Mutating a minibinder against Porphyromonas anthranilate synthase component II

The target is anthranilate synthase component II from Porphyromonas.

Target sequence: MLRVLVLDNRDSFVYNLVQLLREAPNCRFDVVRGDAIPWGNLSDYQGILLSPGPGLPSEACGQMELIQAAAATHSILGVCLGHQALAEFFGGRLRRIEHPFHGHDSPIRLTEPDEPFWKGVPNDAVVGRYHSWVVEDTDLPDCLIPTAWSDDDGVLMAMRHKLLPHYGVQFHPESIISDCGERLIRNWLDIATQIRKT

Starting binder sequence: RTQKEKETEAVYALMAIMAEGAELAGAGEYDDEVDERLHDRMKPHLQVLSKADQKHLVNLFGRPVSFTQKLWAAAQ

Predicted structure:
């Protein structure tokens, strides 16, 4: 049985994200705030899901510490704020976008459509965006591989770690605008299943 | 098997060894013999990867010995 720990960064959409997990077969999950992370029981989980949230990634209670504790042993999926946290953990930078989005749809262009994370996702899928910050794509660390870009404003929309099974999406797979969200979550859960507790 | 598939298998093996080390440390069962055994088990998987990728993972997780010692410290 796959178990996922969801770090809720005080996200108003977190229950929509959790619903995608609830609908997945053979998946159990626990949702925690940053002050309630079960540090002594992280080995009970195979996947870590970092939720959206307000502010900057370093301001989210427990987030960077959780990434540090789990990066060698778990698969991590970061969504919006969580994507940004994952990027910063691996040496990436953020930049503020000129025109913040509050419920905007964008078509994306995939650069690795054959990777397991993207299986069954259209190359021109439309995604929902709710953010003021993006991961800076100039001088991106070599260990972070861009995997999707917005077709309208050319912003990095998704990335993966070169070696470790860590993924980030700037967009919101749980948004009603995002028609690929269930597929993406299931693809990630399949990847996380391969990282079994011994 | 393609080289990419071999590398993915190696990375997952490394992560499983890391998880075993963390669990042993949390149970208070981590000693020098465990450390040496886990280090020896990791070495052939690291060697599947390019030198640059080996360096990246070693720097991220520490050297095998220091890496398992850090796991022990973090589990306390």
């Amino acid at each position: 049985m796959l178990r996922v720990l969801v770090l809720d960064n005080r996200d108003s959409f977190v229950y929509n994200l959790v619903q995608l997990l609830r609908e997945a077969p053979n998946c159990r999950f626990d949702v925690v705030r940053g002050d309630a992370i079960p540090w002594g029981n992280l080995s009970d989980y195979q996947g870590i899901l970092l939720s959206p949230g307000p502010g900057l990634p370093s301001e989210a209670c427990g987030q960077m510490e959780l990434i540090q504790a789990a990066a060698a042993t778990h698969s991590i999926l970061g969504v919006c704020l969580g994507h940004q946290a994952l990027a910063e953990f691996f040496g990436g930078r953020l930049r503020r976008i000129e025109h913040p989005f509050h419920g905007h749809d964008s078509p994306i262009r995939l650069t690795e459509p054959d990777e397991p994370f993207w299986k069954g996702v259209p190359n021109d899928a439309v995604v929902g965006r709710y953010h003021s910050w993006v991961v800076e794509d100039t001088d991106l660390p070599d260990c972070l591989i861009p995997t999707a870009w917005s077709d309208d404003d050319g912003v990095l929309m998704a990335m993966r770690h070169k070696l470790l099974p860590h993924y980030g999406v700037q967009f919101h797979p749980e948004s009603i605008i995002s028609d690929c969200g269930e597929r993406l979550i299931r693809n990630w859960l399949d990847i996380a299943t391969q990282i079994r507790k011994t | 098997r393609t080289q990419k598939e071999k590398e993915t298998e190696a990375v997952y093996a490394l992560m499983a060894i890391m998880a075993e080390g963390a669990e042993l440390a949390g149970a208070g069962e981590y000693d020098d013999e465990v450390d040496e055994r886990l280090h020896d088990r990791m070495k052939p998987h690291l060697q599947v990867l390019s030198k640059a990728d080996q360096k990246h993972l070693v720097n991220l997780f520490g050297r095998p010995v220091s890496f398992t010692q850090k796991l022990w410290a973090a589990a306390q």

All structures here were modeled, and every binding outcome is a prediction drawn from those models rather than a measurement.

The first variant, L71R, replaced a leucine in the binder's third helix that had no lasting contact with the target. Computed binding went up. Arg71 lay against the target's Ala69, although binder Met15 lost touch with target Ile195. The longer side chain probably reached a surface that leucine could not. This variant became the working design.

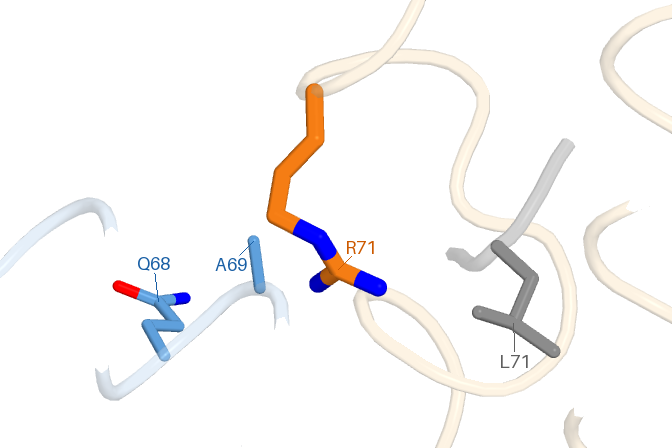
L71R near target Gln68 and Ala69, with the old binder laid onto the new pose, the old side chain in gray, the new one in orange and target residues in blue. These views use one predicted model apiece and draw its polar contacts as dashes; the text follows the consensus of the predictions, so the two can differ.

Next came D35E/T68W, in the second and third helices, where neither original residue consistently met the target. The pair was predicted to boost binding, and both mutations were kept. Glu35 stayed off the interface, while Trp68 hydrogen-bonded to the backbone of target Ala69 and rested against Thr73. Binder Phe67 gained target Trp39 and Glu65, and Met15 recovered Ile195, though Leu60 lost Ala71. Tryptophan offers both a broad ring and a hydrogen-bond donor, making it the likelier contributor, but neither mutation was tried alone.

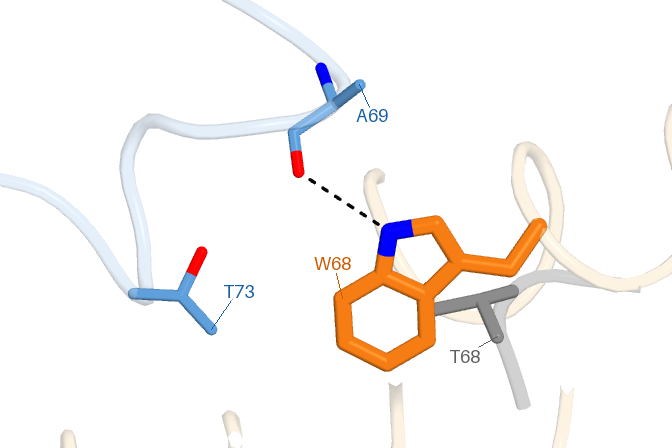
T68W beside target Ala69 and Thr73.

V11Y changed a first-helix valine that nestled against the target's Leu163 and Leu164. Computed binding fell sharply, and the mutation was dropped. The variant could not be placed reliably on the target, so its contacts are unknown. A tyrosine ring may simply be too large for the space that valine filled.

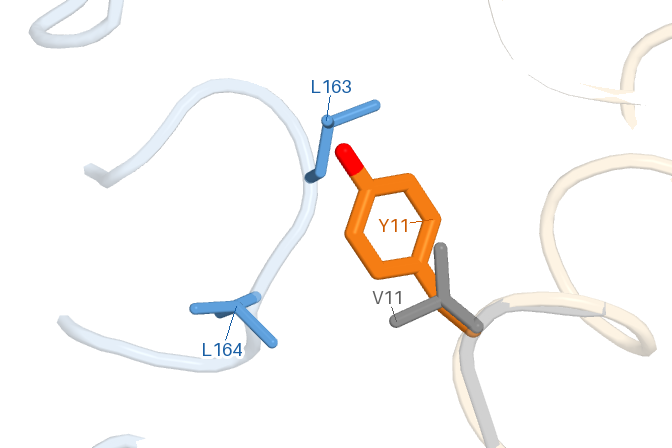
V11Y near target Leu163 and Leu164, with the variant laid onto the earlier design's pose.

In the third helix, D53A removed an aspartate that formed a salt bridge with target Lys162 and lay against both that lysine and Leu163. The variant came out far behind in the prediction and was set aside. Ala53 reached only Leu163, and binder Phe67 lost target Trp39, Glu65 and Ala69. Letting go of Lys162 plausibly loosened the helix, although alanine removes charge and bulk together, so this variant could not separate the two.

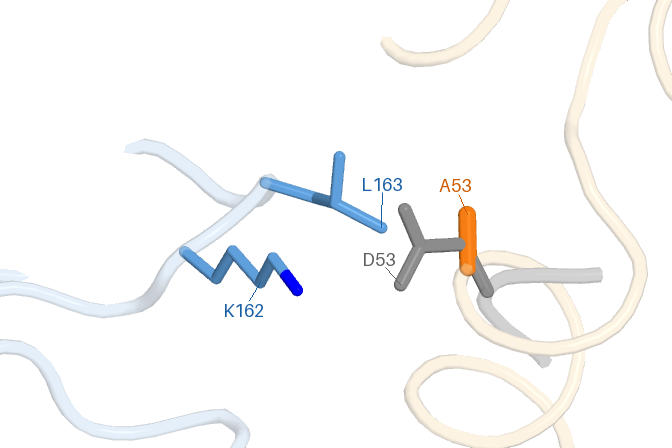
D53A with target Lys162 and Leu163.

M15S altered a first-helix methionine surrounded by the target's Ala72, Thr73, His74, Leu164, Pro165 and Ile195. It was predicted to diminish binding greatly and was not kept. Ser15 made only a hydrogen bond to the backbone of Ala72, a residue that binder Pro64 now touched as well. A small polar group was apparently a poor trade for a long, flexible side chain filling a largely nonpolar hollow.

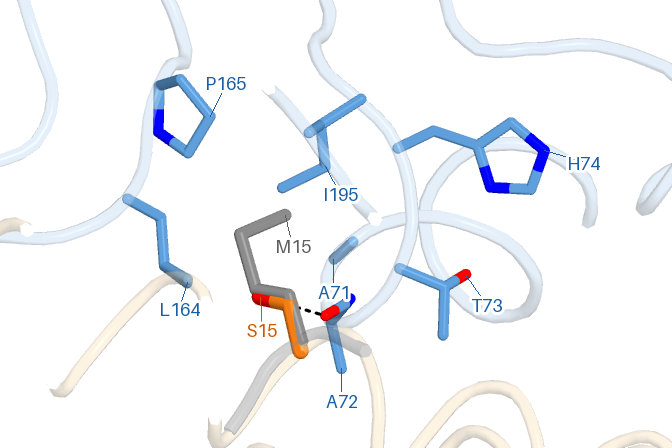
M15S among target Ala72, Thr73, His74, Leu164, Pro165 and Ile195.

With L60N, the mutation fell on a third-helix leucine that leaned on target Phe89 and Phe90. Computed binding went down steeply, leaving the working design as it was. Asn60 only grazed the two rings, and new contacts from binder Phe61 to target Leu164 and from Pro64 to Ala72 did not compensate. Asparagine is close to leucine in size, but its amide prefers water or hydrogen-bond partners, which probably makes it a poor match for this aromatic patch.

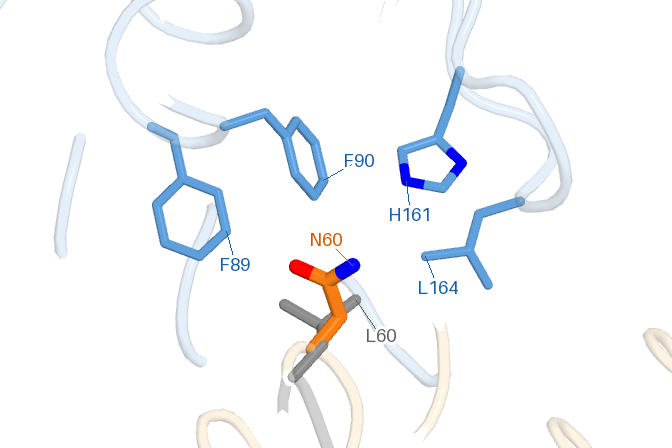
L60N near target Phe89, Phe90, His161 and Leu164.

P64S exchanged a proline in the third helix that sat against target Ala69. This variant came out ahead in the prediction and became the working design. Ser64 hydrogen-bonded to the Ala69 backbone, binder His56 gained target Phe90, and Leu60 gained Ala71 and Ala72. Besides the new bond, removing a proline, which tends to distort a helix, may have let this stretch settle closer to the target.

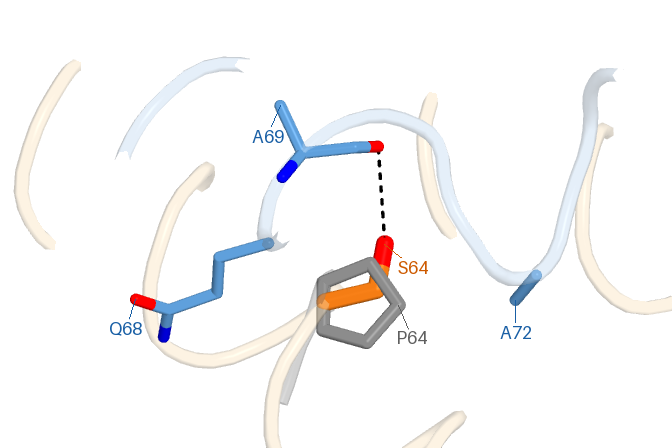
P64S beside target Gln68, Ala69 and Ala72.

The next variant was M15F/R63A. Binder Met15 occupied the hollow described above, while Arg63, in the third helix, touched target Phe89 and hydrogen-bonded through its backbone to Gln68. Together the mutations were predicted to diminish binding, and neither was kept. Phe15 retained all of methionine's partners, but nearby binder Tyr12 lost target Pro165 and Gln194. Ala63 preserved the backbone bond and gave up Phe89. The rigid ring may have displaced Tyr12, the shorter side chain at 63 may have cost useful contact, or both.

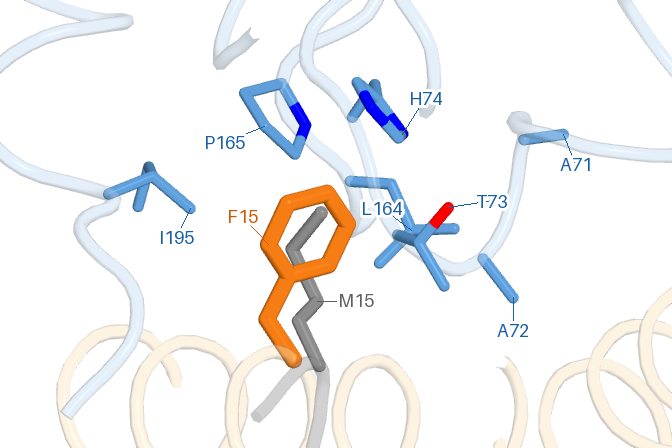
M15F among target Ala72, Thr73, His74, Leu164, Pro165 and Ile195.

Y12F took the hydroxyl off a first-helix tyrosine that lay along the target's Pro165, Gln194 and Ile195. Computed binding was essentially unchanged, so tyrosine stayed. Phe12 met the same residues, suggesting that the ring does the work here and the hydroxyl adds little.

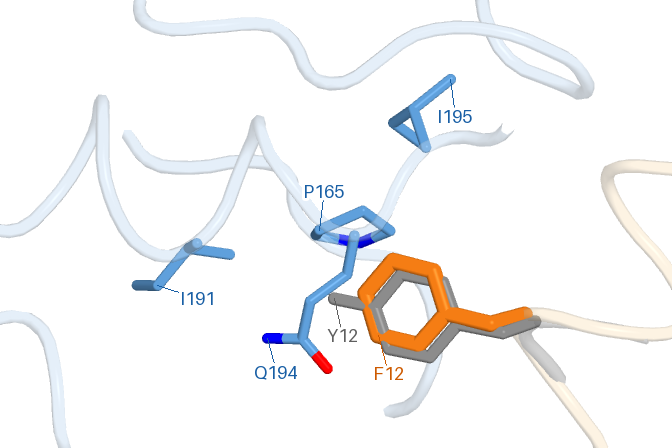
Y12F with target Pro165, Ile191, Gln194 and Ile195.

K4M/L57V combined mutations in the first and third helices. Binder Lys4 formed a salt bridge with target Glu115 but also sat near the like-charged Arg160, and Leu57 touched target Leu163 and Leu164. The variant came out about level in the prediction and was not adopted. Met4 had no persistent partner, and Val57 merely brushed Leu163. Neither set of lost contacts seemed critical, though the paired mutations could have had offsetting effects.

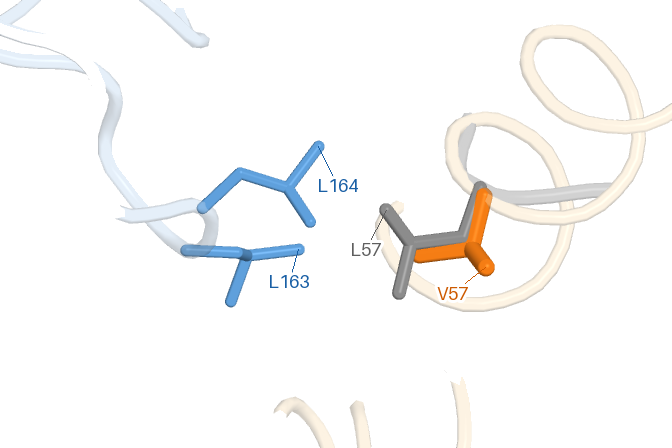
L57V beside target Leu163 and Leu164.

R71V revisited the binder's Arg71, which in the working design now rested against target Trp39. Computed binding went down, and arginine was retained. Val71 had no regular contact with the target. Binder Tyr12 lost target Pro165, Leu60 lost Ala72 and Arg63 lost its bond to Gln68, while Phe61 picked up Ala72 and Trp68 picked up Thr73. Like the original leucine, valine probably lacked the reach of arginine, whose flat, charged end also suits an aromatic ring.

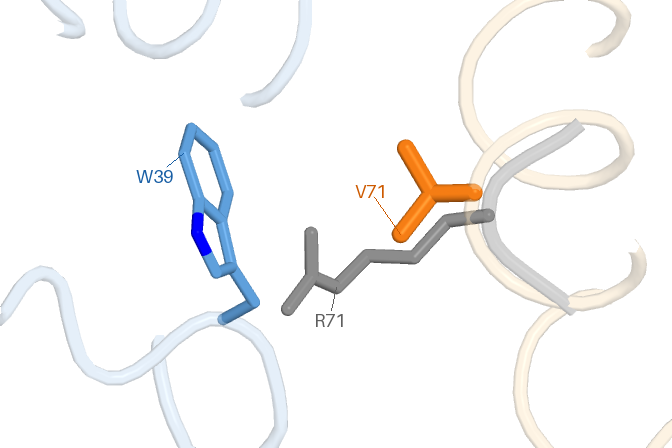
R71V near target Trp39.

V11W returned to the binder valine next to target Leu163 and Leu164. The prediction put this variant far behind, and it was discarded. Trp11 hydrogen-bonded to the Leu163 backbone and touched Leu163, Pro165 and Ile195, but no longer Leu164. Meanwhile binder Tyr12 lost target Pro165, and Met15 lost Ala72. Taken with V11Y, this suggests that a large ring here crowds the first helix out of position, even when it makes new contacts of its own.

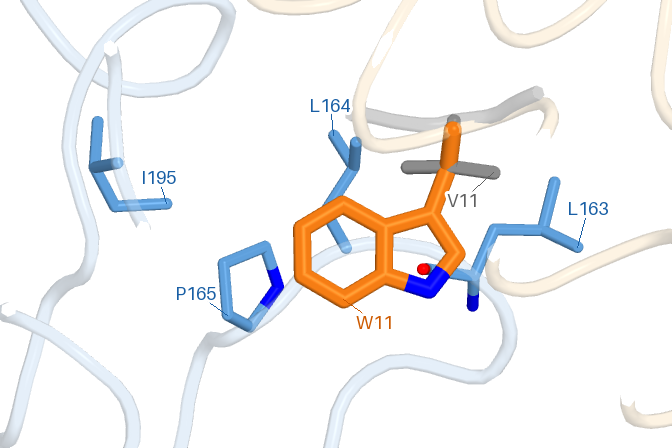
V11W among target Leu163, Leu164, Pro165 and Ile195.

K4E reversed the charge of the binder lysine that paired with target Glu115 near Arg160. Computed binding hardly moved, and lysine remained. Glu4 had no salt bridge and sat close to the like-charged Glu115. That this cost so little suggests an exposed site where water screens the charges.

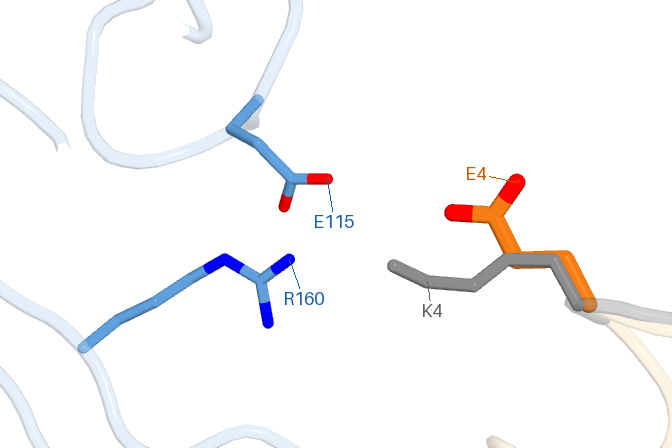
K4E near target Glu115 and Arg160.

K4Y put an aromatic ring in place of the same lysine, the partner of target Glu115. It was predicted neither to boost nor to diminish binding appreciably, and was not carried forward. Tyr4 only skimmed target Glu115 and Pro116. With methionine, glutamate and tyrosine all tolerated, this position appeared to contribute little.

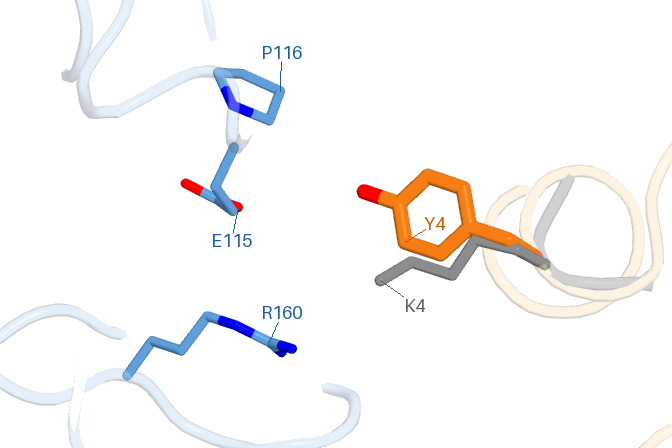
K4Y near target Glu115, Pro116 and Arg160.

D53W replaced the binder aspartate that touched target Leu163 and formed the salt bridge with Lys162. The variant came out roughly even in the prediction, so aspartate stayed. Trp53 spread across target Asp142, Cys143, Lys162 and Leu163, and binder Leu49 also gained Leu163. Broader contact probably made up for the missing salt bridge, something alanine had been too small to offer.

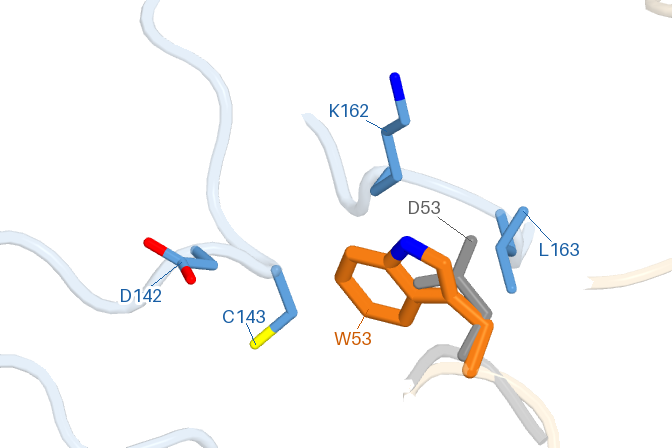
D53W with target Asp142, Cys143, Lys162 and Leu163.

The best design overall carried D35E/P64S/T68W/L71R. It came out far ahead of the starting binder in the prediction, with a confidently modeled interface.

Final binder sequence: RTQKEKETEAVYALMAIMAEGAELAGAGEYDDEVEERLHDRMKPHLQVLSKADQKHLVNLFGRSVSFWQKRWAAAQ

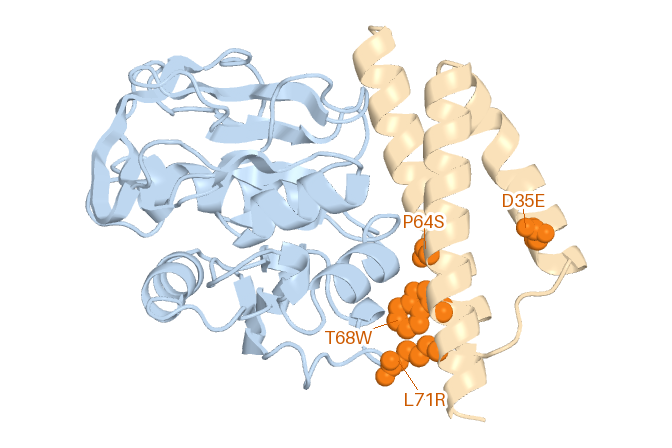
The whole final complex, with the target in pale blue, the binder in pale orange and the side chains that differ from the start as orange spheres.

Against this target, the predictions favor a largely nonpolar core supplied by the binder's first and third helices. They favor a compact valine at 11 against target Leu163 and Leu164, an aromatic ring at 12 along Pro165 and Ile195, a long hydrophobic side chain such as methionine at 15 in the hollow between Ala72 and Ile195, and leucine at 60 against Phe89 and Phe90. Binder position 53 needs to engage target Lys162, either by charge or by broad contact.

The predicted gains came from variants that extended the third helix's hold around target Ala69 and Trp39. Serine at 64 and tryptophan at 68 both bonded to the Ala69 backbone, and arginine at 71 reached Trp39, although Trp68 was only tested together with Glu35. Binder position 4 accepted varied chemistry, and valine at 57 was tolerated alongside Met4. The predictions argue against large rings at 11, serine at 15, asparagine at 60, alanine at 53, shorter nonpolar side chains at 71, and the pairing of Phe15 with Ala63.